Side-chain swaps in a minibinder against a bacterial phosphatase

The target was bacterial D,D-heptose 1,7-bisphosphate phosphatase.

Target sequence: MTRRAVFLDRDGVLAREIVRDNRAYAPTALEDFALVDGVGEQVRRLQEAGLARLVFTNQPEVARGLLSWDTLDAMHQRLRDAAPIDEVYVCPHDQDDGCACRKPSPGMLTTAAERWDIDLSRSFVIGDRWRDIEAGRAVGCCTILLERPYSECMTADHRVATFAEAVDAVLEHLDRGEA

Starting binder sequence: MSEEERERQRTIRILEGIIYDLWQRKDKAEGILHILEHYGGPEEAIEKYRRRWDELRAEIAELSAIVARLRQ

The two are predicted to dock like this:
């Protein structure tokens, strides 16, 4: 049975980023991992609409020895405790590692599509950076840019200011029979 | 741990912090360059960010080699 999904970036979408000098940094300790207010409620709205909720995140800090798998797993358990996430896909590689999964490559999306029988052309990507949008675009997803001060100035199918507005855009798209 | 080993580990931690910041700066430059190239930005801006990206990559490589030597 072919399914539809919403692919969710973690940092800057579901979790707050650490911002220094107008640059975003991912948390490397559990105590710095803070979820966006209301994230559970918004992800439940997506669940009620019948969408698979799949996280896809670049975590190069793992390859650089700045973040252990144990700490990362603990962060993701906190996320799952707060929101009905179906699966978390992690690319732990550095930019120069030549992997197939690091965004803007769509490898995490195609892997998830095979596992969950997802029709990517009828699915959505919510991200705050160019890599998220390009990964989704490469496989025909509807792209939703959650604009942050550090976000690149770029086009997406929808541009929104908050995660709640991103979820609204997904649900409105479904109501119109689009994607 | 000896004072020399403690100082060596401190130096490694400092360098790794610097490398991490350079990676973030390189990622930002790459994103700006991507936008400029994809959406037809001015040639001088494209060259500026390409040069910036190359400089950051080289600096990361140099500092990473120093860290590798310190870990031996």
């Amino acid at each position: 049975m072919t399914r539809r999904a919403v692919f969710l970036d973690r940092d800057g979408v579901l979790a707050r980023e650490i911002v220094r000098d107008n640059r975003a940094y991912a948390p490397t300790a559990l105590e710095d991992f803070a979820l966006v207010d209301g994230v559970g409620e918004q992800v439940r709205r997506l669940q009620e609409a019948g969408l698979a909720r799949l996280v896809f995140t670049n975590q190069p800090e793992v390859a650089r020895g700045l973040l252990s798998w144990d700490t990362l797993d603990a962060m993701h358990q906190r996320l799952r405790d707060a929101a009905p996430i179906d699966e978390v896909y992690v690319c732990p590689h550095d930019q120069d590692d030549g992997c197939a999964c690091r965004k803007p490559s769509p490898g995490m999306l195609t892997t998830a599509a095979e596992r969950w029988d997802i029709d990517l052309s009828r699915s959505f990507v919510i991200g705050d950076r160019w890599r998220d949008i390009e990964a989704g675009r490469a496989v025909g997803c509807c792209t939703i840019l959650l604009e942050r001060p550090y976000s690149e100035c770029m086009t997406a199918d929808h541009r929104v200011a908050t995660f709640a507005e991103a979820v609204d855009a997904v649900l409105e798209h479904l109501d119109r029979g689009e994607a | 741990m000896s004072e020399e080993e403690r100082e060596r580990q401190r130096t490694i931690r400092i360098l790794e912090g610097i490398i991490y910041d350079l990676w973030q700066r390189k990622d930002k430059a790459e994103g700006i360059l991507h936008i400029l190239e994809h959406y037809g930005g001015p040639e001088e801006a494209i060259e500026k960010y390409r040069r910036r990206w190359d400089e950051l990559r080289a600096e990361i490589a140099e500092l990473s080699a120093i860290v590798a030597r310190l870990r031996q």

All structures and changes in binding described here were predicted by computation, and none was checked by experiment.

The I14E/H34Y variant's affinity probably stayed level with that of the starting design, the first incumbent. Binder position 14 had no lasting contact with either side chain. Tyr34, like the histidine before it, lay against the target's Trp130 and Glu134 and hydrogen-bonded to the glutamate. Elsewhere, the binder's Lys28 reached target Arg23, while its Tyr39 lost contacts with target Met154 and Thr155. Neither swap was kept.

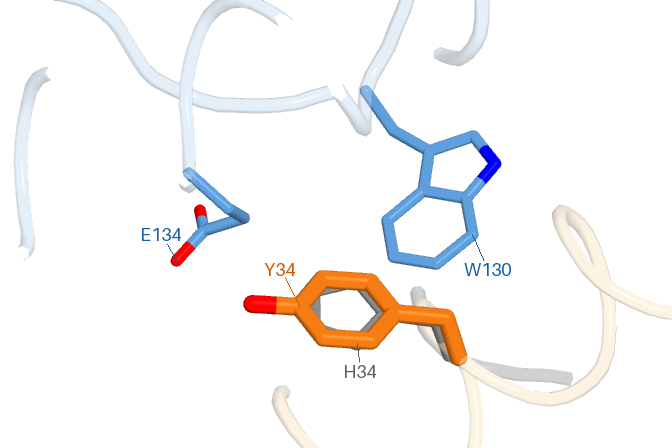
H34Y beside target Trp130 and Glu134, with the old side chain gray, the new one orange and target residues blue. In every panel, a dashed line is a polar contact in that particular model; the description keeps to bonds found in a majority of the models.

Y20A/D21N likely made a poorer binder than the incumbent and was dropped. The binder's Tyr20 had rested on target Tyr25, Glu61 and Leu66 and hydrogen-bonded to Glu61, while its Asp21 hydrogen-bonded to Tyr25. The variant could not be placed reliably. Alanine may have left that partly nonpolar patch uncovered, although the loss of the aspartate's charge could also have mattered.

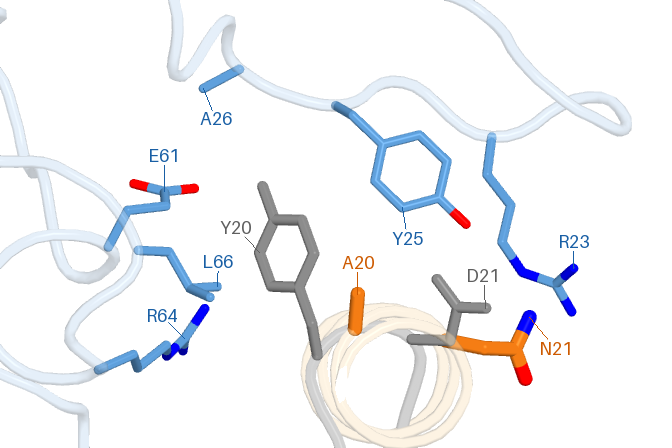
Y20A/D21N with target residues including Tyr25, Glu61 and Leu66.

With D21Y/K26L applied, binding was presumably reduced, so the incumbent stayed. The swaps replaced the binder's Asp21, a hydrogen-bond partner of target Tyr25, and its Lys26, which had a hydrogen bond to target Gln95 and a salt bridge to Asp96. No dependable structure emerged, but a leucine side chain can supply neither of the lysine's polar interactions.

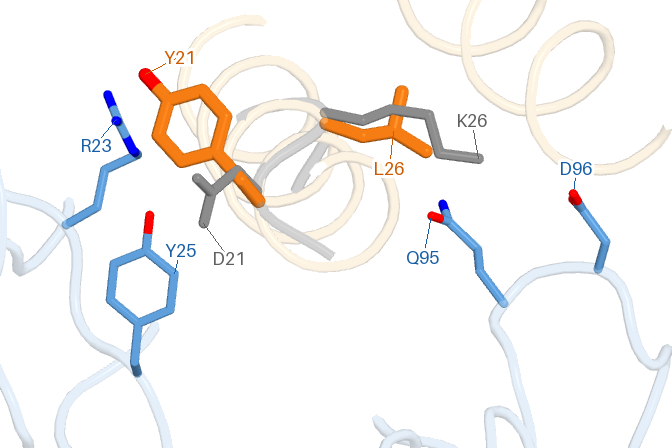
D21Y/K26L laid onto the incumbent's pose, with target Arg23, Tyr25, Gln95 and Asp96.

With W23R/G31S, the binder's predicted hold loosened greatly, and both swaps were discarded. Binder Trp23 had leaned on target Arg64, and binder Gly31 had only grazed target Trp130 and Glu152. The new arrangement was uncertain. An arginine facing Arg64 could have been repelled, or serine could have crowded a spot where glycine fitted.

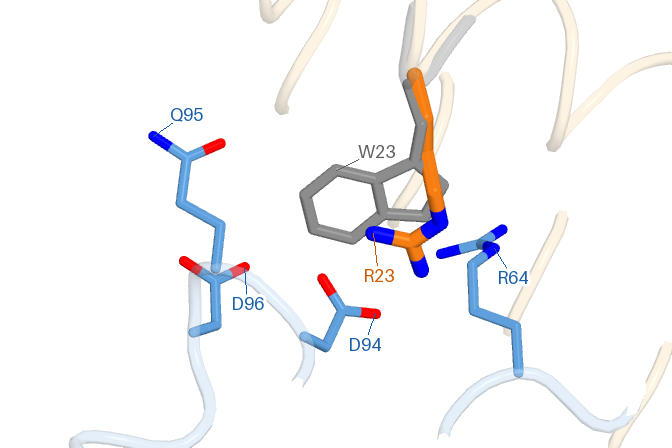
W23R laid onto the incumbent's pose, with target Arg64, Asp94, Gln95 and Asp96.

The H34Y/I35F variant was predicted to be a stronger binder and became the incumbent. Binder Tyr34 kept the histidine's contacts with target Trp130 and Glu134 and added Pro104. Binder Ile35 had touched target Glu152 and Met154, whereas Phe35 settled against Trp130 and Glu134. The binder's Asp27 also gained bonds to target Gln95 and Arg102, though its Asp21 lost the bond to target Tyr25. Since H34Y had made little difference alongside I14E, the gain plausibly came from Phe35, or from both rings meeting the broad face of Trp130.

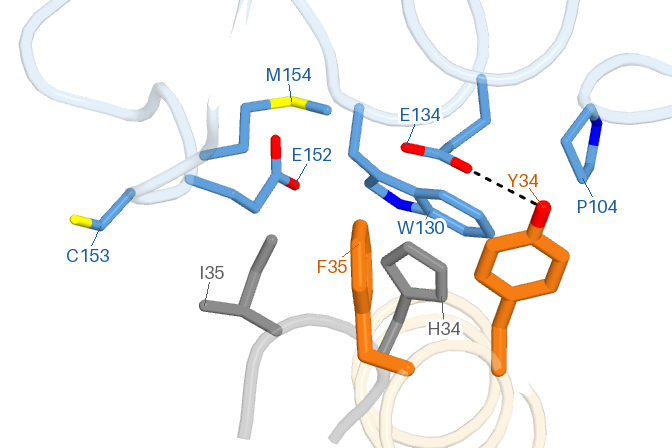
H34Y/I35F with target residues including Pro104, Trp130, Glu134 and Met154.

The K26R/E30L variant's affinity probably sank below that of the incumbent, which was retained. Binder Lys26 and Glu30 had both hydrogen-bonded to target Gln95, with the lysine also pairing with target Asp96 and the glutamate with Arg102 and Arg131. No trustworthy placement was found. Leucine would leave those arginines short of a countercharge, but the bulkier Arg26 might also have fitted poorly.

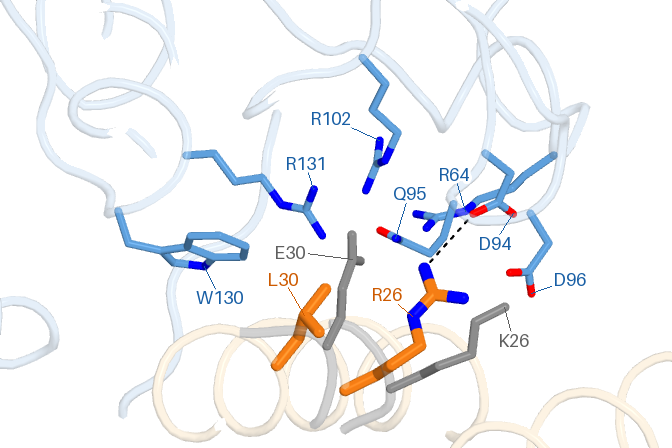
K26R/E30L with target residues including Gln95, Asp96, Arg102 and Arg131.

W23Y/W53Y likely made a far better binder than the incumbent, and both swaps were carried forward. Binder Trp23 had touched target Arg64 and Leu66, and Tyr23 kept only Arg64. On the binder's second helix, Trp53 had merely brushed target Gln95 and Asp96, whereas Tyr53 sat against Asp96 and hydrogen-bonded to it. New salt bridges joined binder Lys26 to target Asp94 and binder Arg57 to target Asp96, although some contacts with Gln95 disappeared. The smaller, hydroxyl-bearing rings may together have allowed a closer fit to this acidic loop.

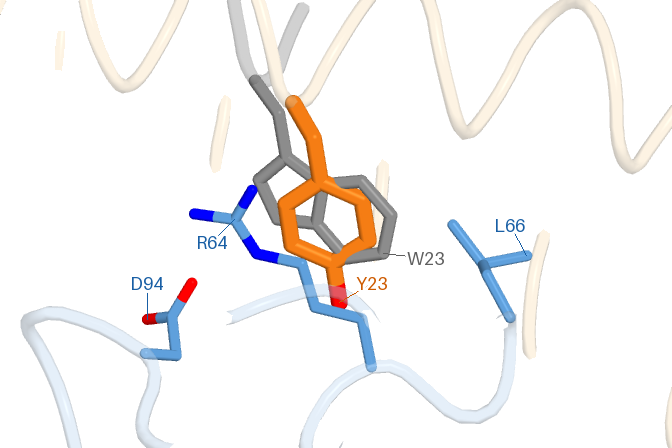
W23Y with target Arg64, Leu66 and Asp94.

With Y34R/Y53F applied, binding was presumably much reduced, and the pair was rejected. The variant had no reliable pose, leaving only the old contacts as clues. Arginine removed the binder ring that had covered target Pro104, Trp130 and Glu134, and phenylalanine lacked the hydroxyl for bonding to target Asp96. Either loss could have been costly.

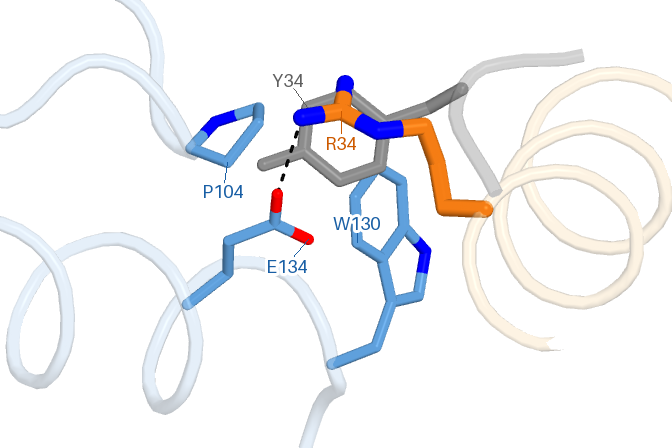
Y34R with target Pro104, Trp130 and Glu134.

With E30D/R57Q, the modelled hold on the target loosened sharply, so the incumbent stood. Binder Glu30 had bridged target Arg102 and Arg131, but the shorter Asp30 reached only Arg131, while adding a hydrogen bond to target Gln95. Binder Arg57 had formed a salt bridge with target Asp96, which the neutral Gln57 scarcely reached. Each swap gave up a charge pair, and this variant could not separate their effects.

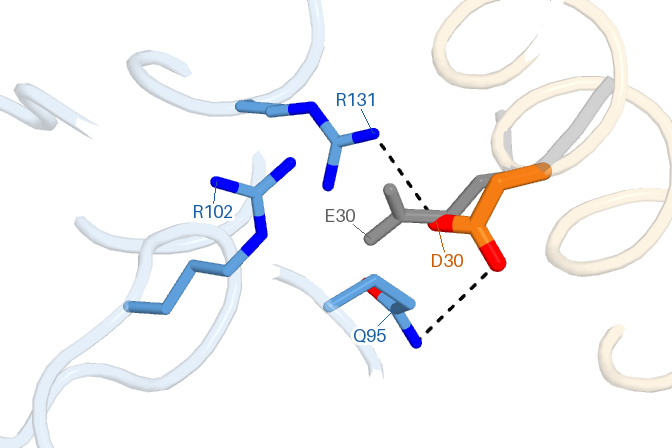
E30D with target Gln95, Arg102 and Arg131.

The D27V/F35W variant was computed to be a much weaker binder and was set aside. Binder Asp27 had paired with target Arg64 and Arg102, and binder Phe35 had lain against target Trp130 and Glu134. The new complex could not be modelled with confidence. Valine offered the arginines no charge, and tryptophan may have been too large for the phenylalanine's place.

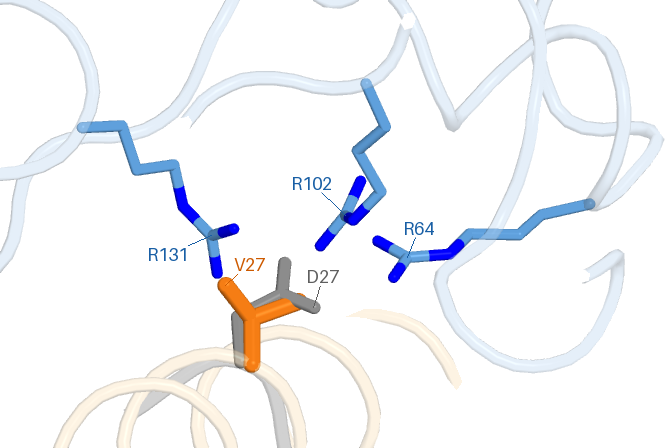
D27V laid onto the incumbent's pose, with target Arg64, Arg102 and Arg131.

The R25S/E30D variant's affinity probably matched the incumbent's, and it was not adopted. Binder Arg25 had sat near the like charge of target Arg23, to which Ser25 instead hydrogen-bonded. Binder Asp30 again kept target Arg131 and lost Arg102. This cast suspicion on R57Q for the large drop with E30D/R57Q, though the serine might have offset a real cost of E30D here.

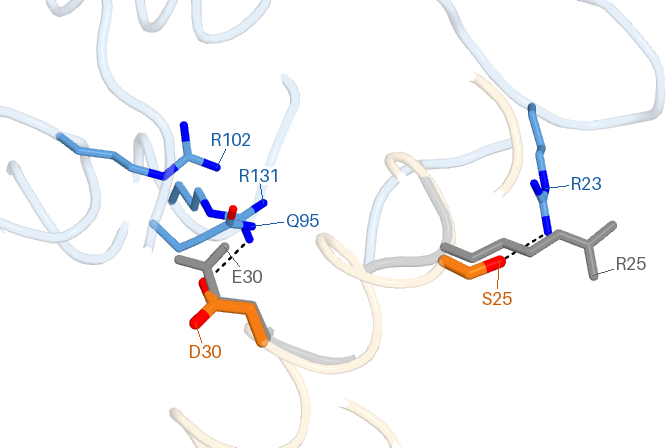
R25S/E30D with target Arg23, Gln95, Arg102 and Arg131.

Y20I/R57K likely left the binder on par with the incumbent, which remained in place. Binder Ile20 kept the tyrosine's contact with target Tyr25 but lost Leu66 and a hydrogen bond to the Ala26 backbone, while binder Gln24 gained one to the target's Ala24 backbone. Binder Lys57 preserved the salt bridge to target Asp96, suggesting that either positive side chain could serve there.

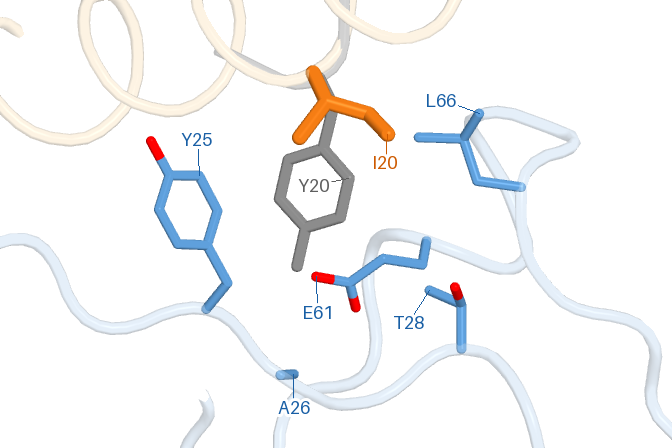
Y20I with target residues including Tyr25, Ala26 and Leu66.

With K26H/R57Q applied, binding presumably fell steeply, and neither swap survived. Binder Lys26 had paired with target Asp94 and Asp96, whereas His26 hydrogen-bonded to target Gln95. Binder Gln57 still touched Asp96, with a hydrogen bond replacing the salt bridge. The binder shifted, and its Asp27 lost target Arg64 and Arg102. Neutral hydrogen bonds seemed a poor substitute for positive charge beside the acidic loop.

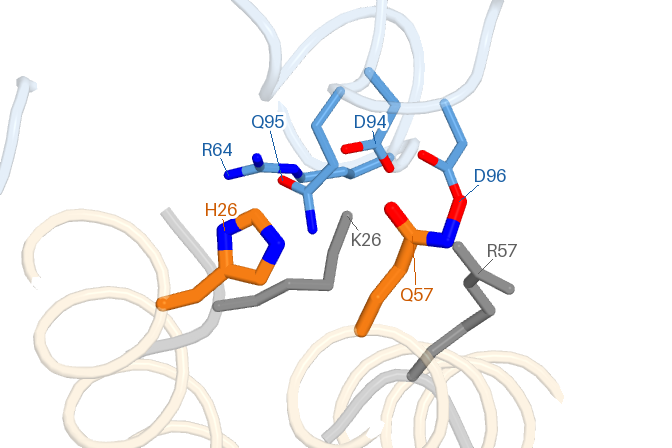
K26H/R57Q with target Arg64, Asp94, Gln95 and Asp96.

With Y20I/K28E, the predicted hold tightened, and this variant became the incumbent. Binder Ile20 lay against target Tyr25 and Leu66, and the tyrosine's bond to target Ala26 again gave way to one between binder Gln24 and target Ala24. Binder Lys28 had lacked a steady partner, but Glu28 formed a salt bridge with target Arg23, taking over from binder Asp21. Because Y20I had brought no gain alongside R57K, the charge reversal was the likelier contributor, though it was not tested alone.

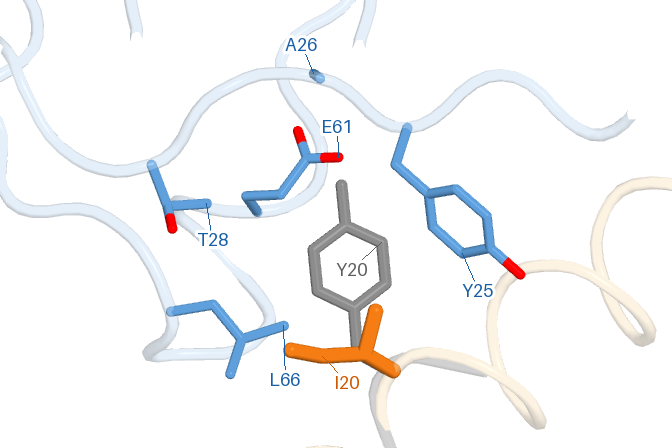
Y20I with target Tyr25, Ala26, Thr28, Glu61 and Leu66.

The Q24V/H38K variant was no different from the incumbent in predicted binding and was not kept. Binder Val24 still touched target Arg23 and Tyr25 but lost the glutamine's bond to the Ala24 backbone. Where binder His38 had made no stable contact, Lys38 paired with target Glu134, while binder Tyr39 lost its hydrogen bond to that residue. Gains and losses may have cancelled.

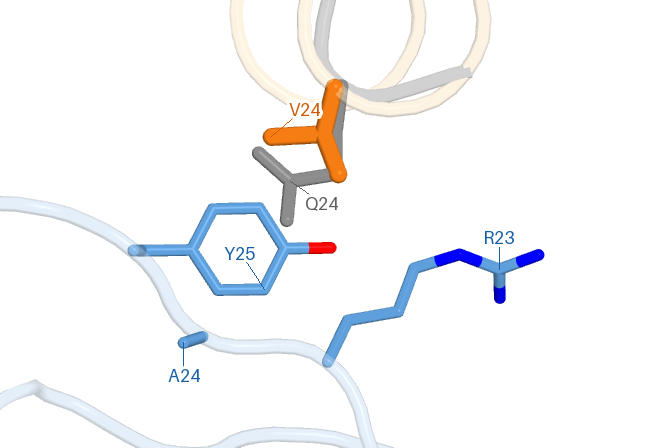
Q24V with target Arg23, Ala24 and Tyr25.

The best design overall carried Y20I/W23Y/K28E/H34Y/I35F/W53Y. It had a confidently modelled interface and was predicted to bind far better than the start.

Final binder sequence: MSEEERERQRTIRILEGIIIDLYQRKDEAEGILYFLEHYGGPEEAIEKYRRRYDELRAEIAELSAIVARLRQ

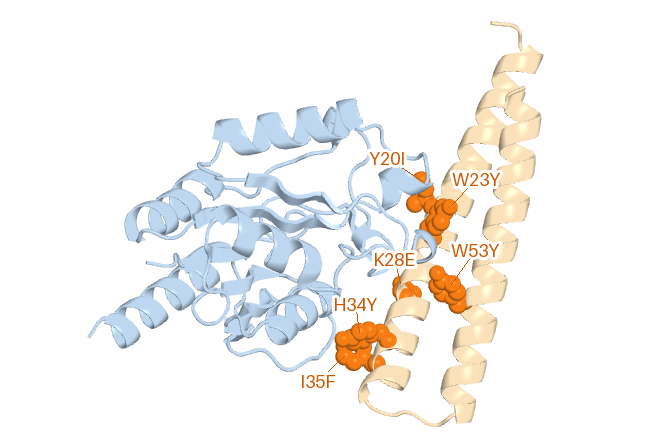
The final complex, with the target pale blue, the binder pale orange and side chains that differ from the start as orange spheres.

The predictions favored a binder that matched the target's charges patch by patch. Binder Lys26 and a positive residue at 57 faced the acidic loop holding target Asp94 and Asp96, supported by a hydrogen bond from binder Tyr53. Binder Asp27 and an acid at 30 met the cluster of target Arg64, Arg102 and Arg131, while binder Glu28 paired with target Arg23.

For packing, they favored binder Tyr34 and Phe35 against target Trp130 and Glu134, binder Tyr23 against target Arg64, and isoleucine or tyrosine at binder position 20 over target Tyr25 and Leu66. Because swaps came in pairs, the things to avoid remained inferences: removing charge at binder positions 26, 27, 30 or 57, replacing the rings at 23 or 34 with arginine, enlarging 35 to tryptophan, and shrinking 20 to alanine.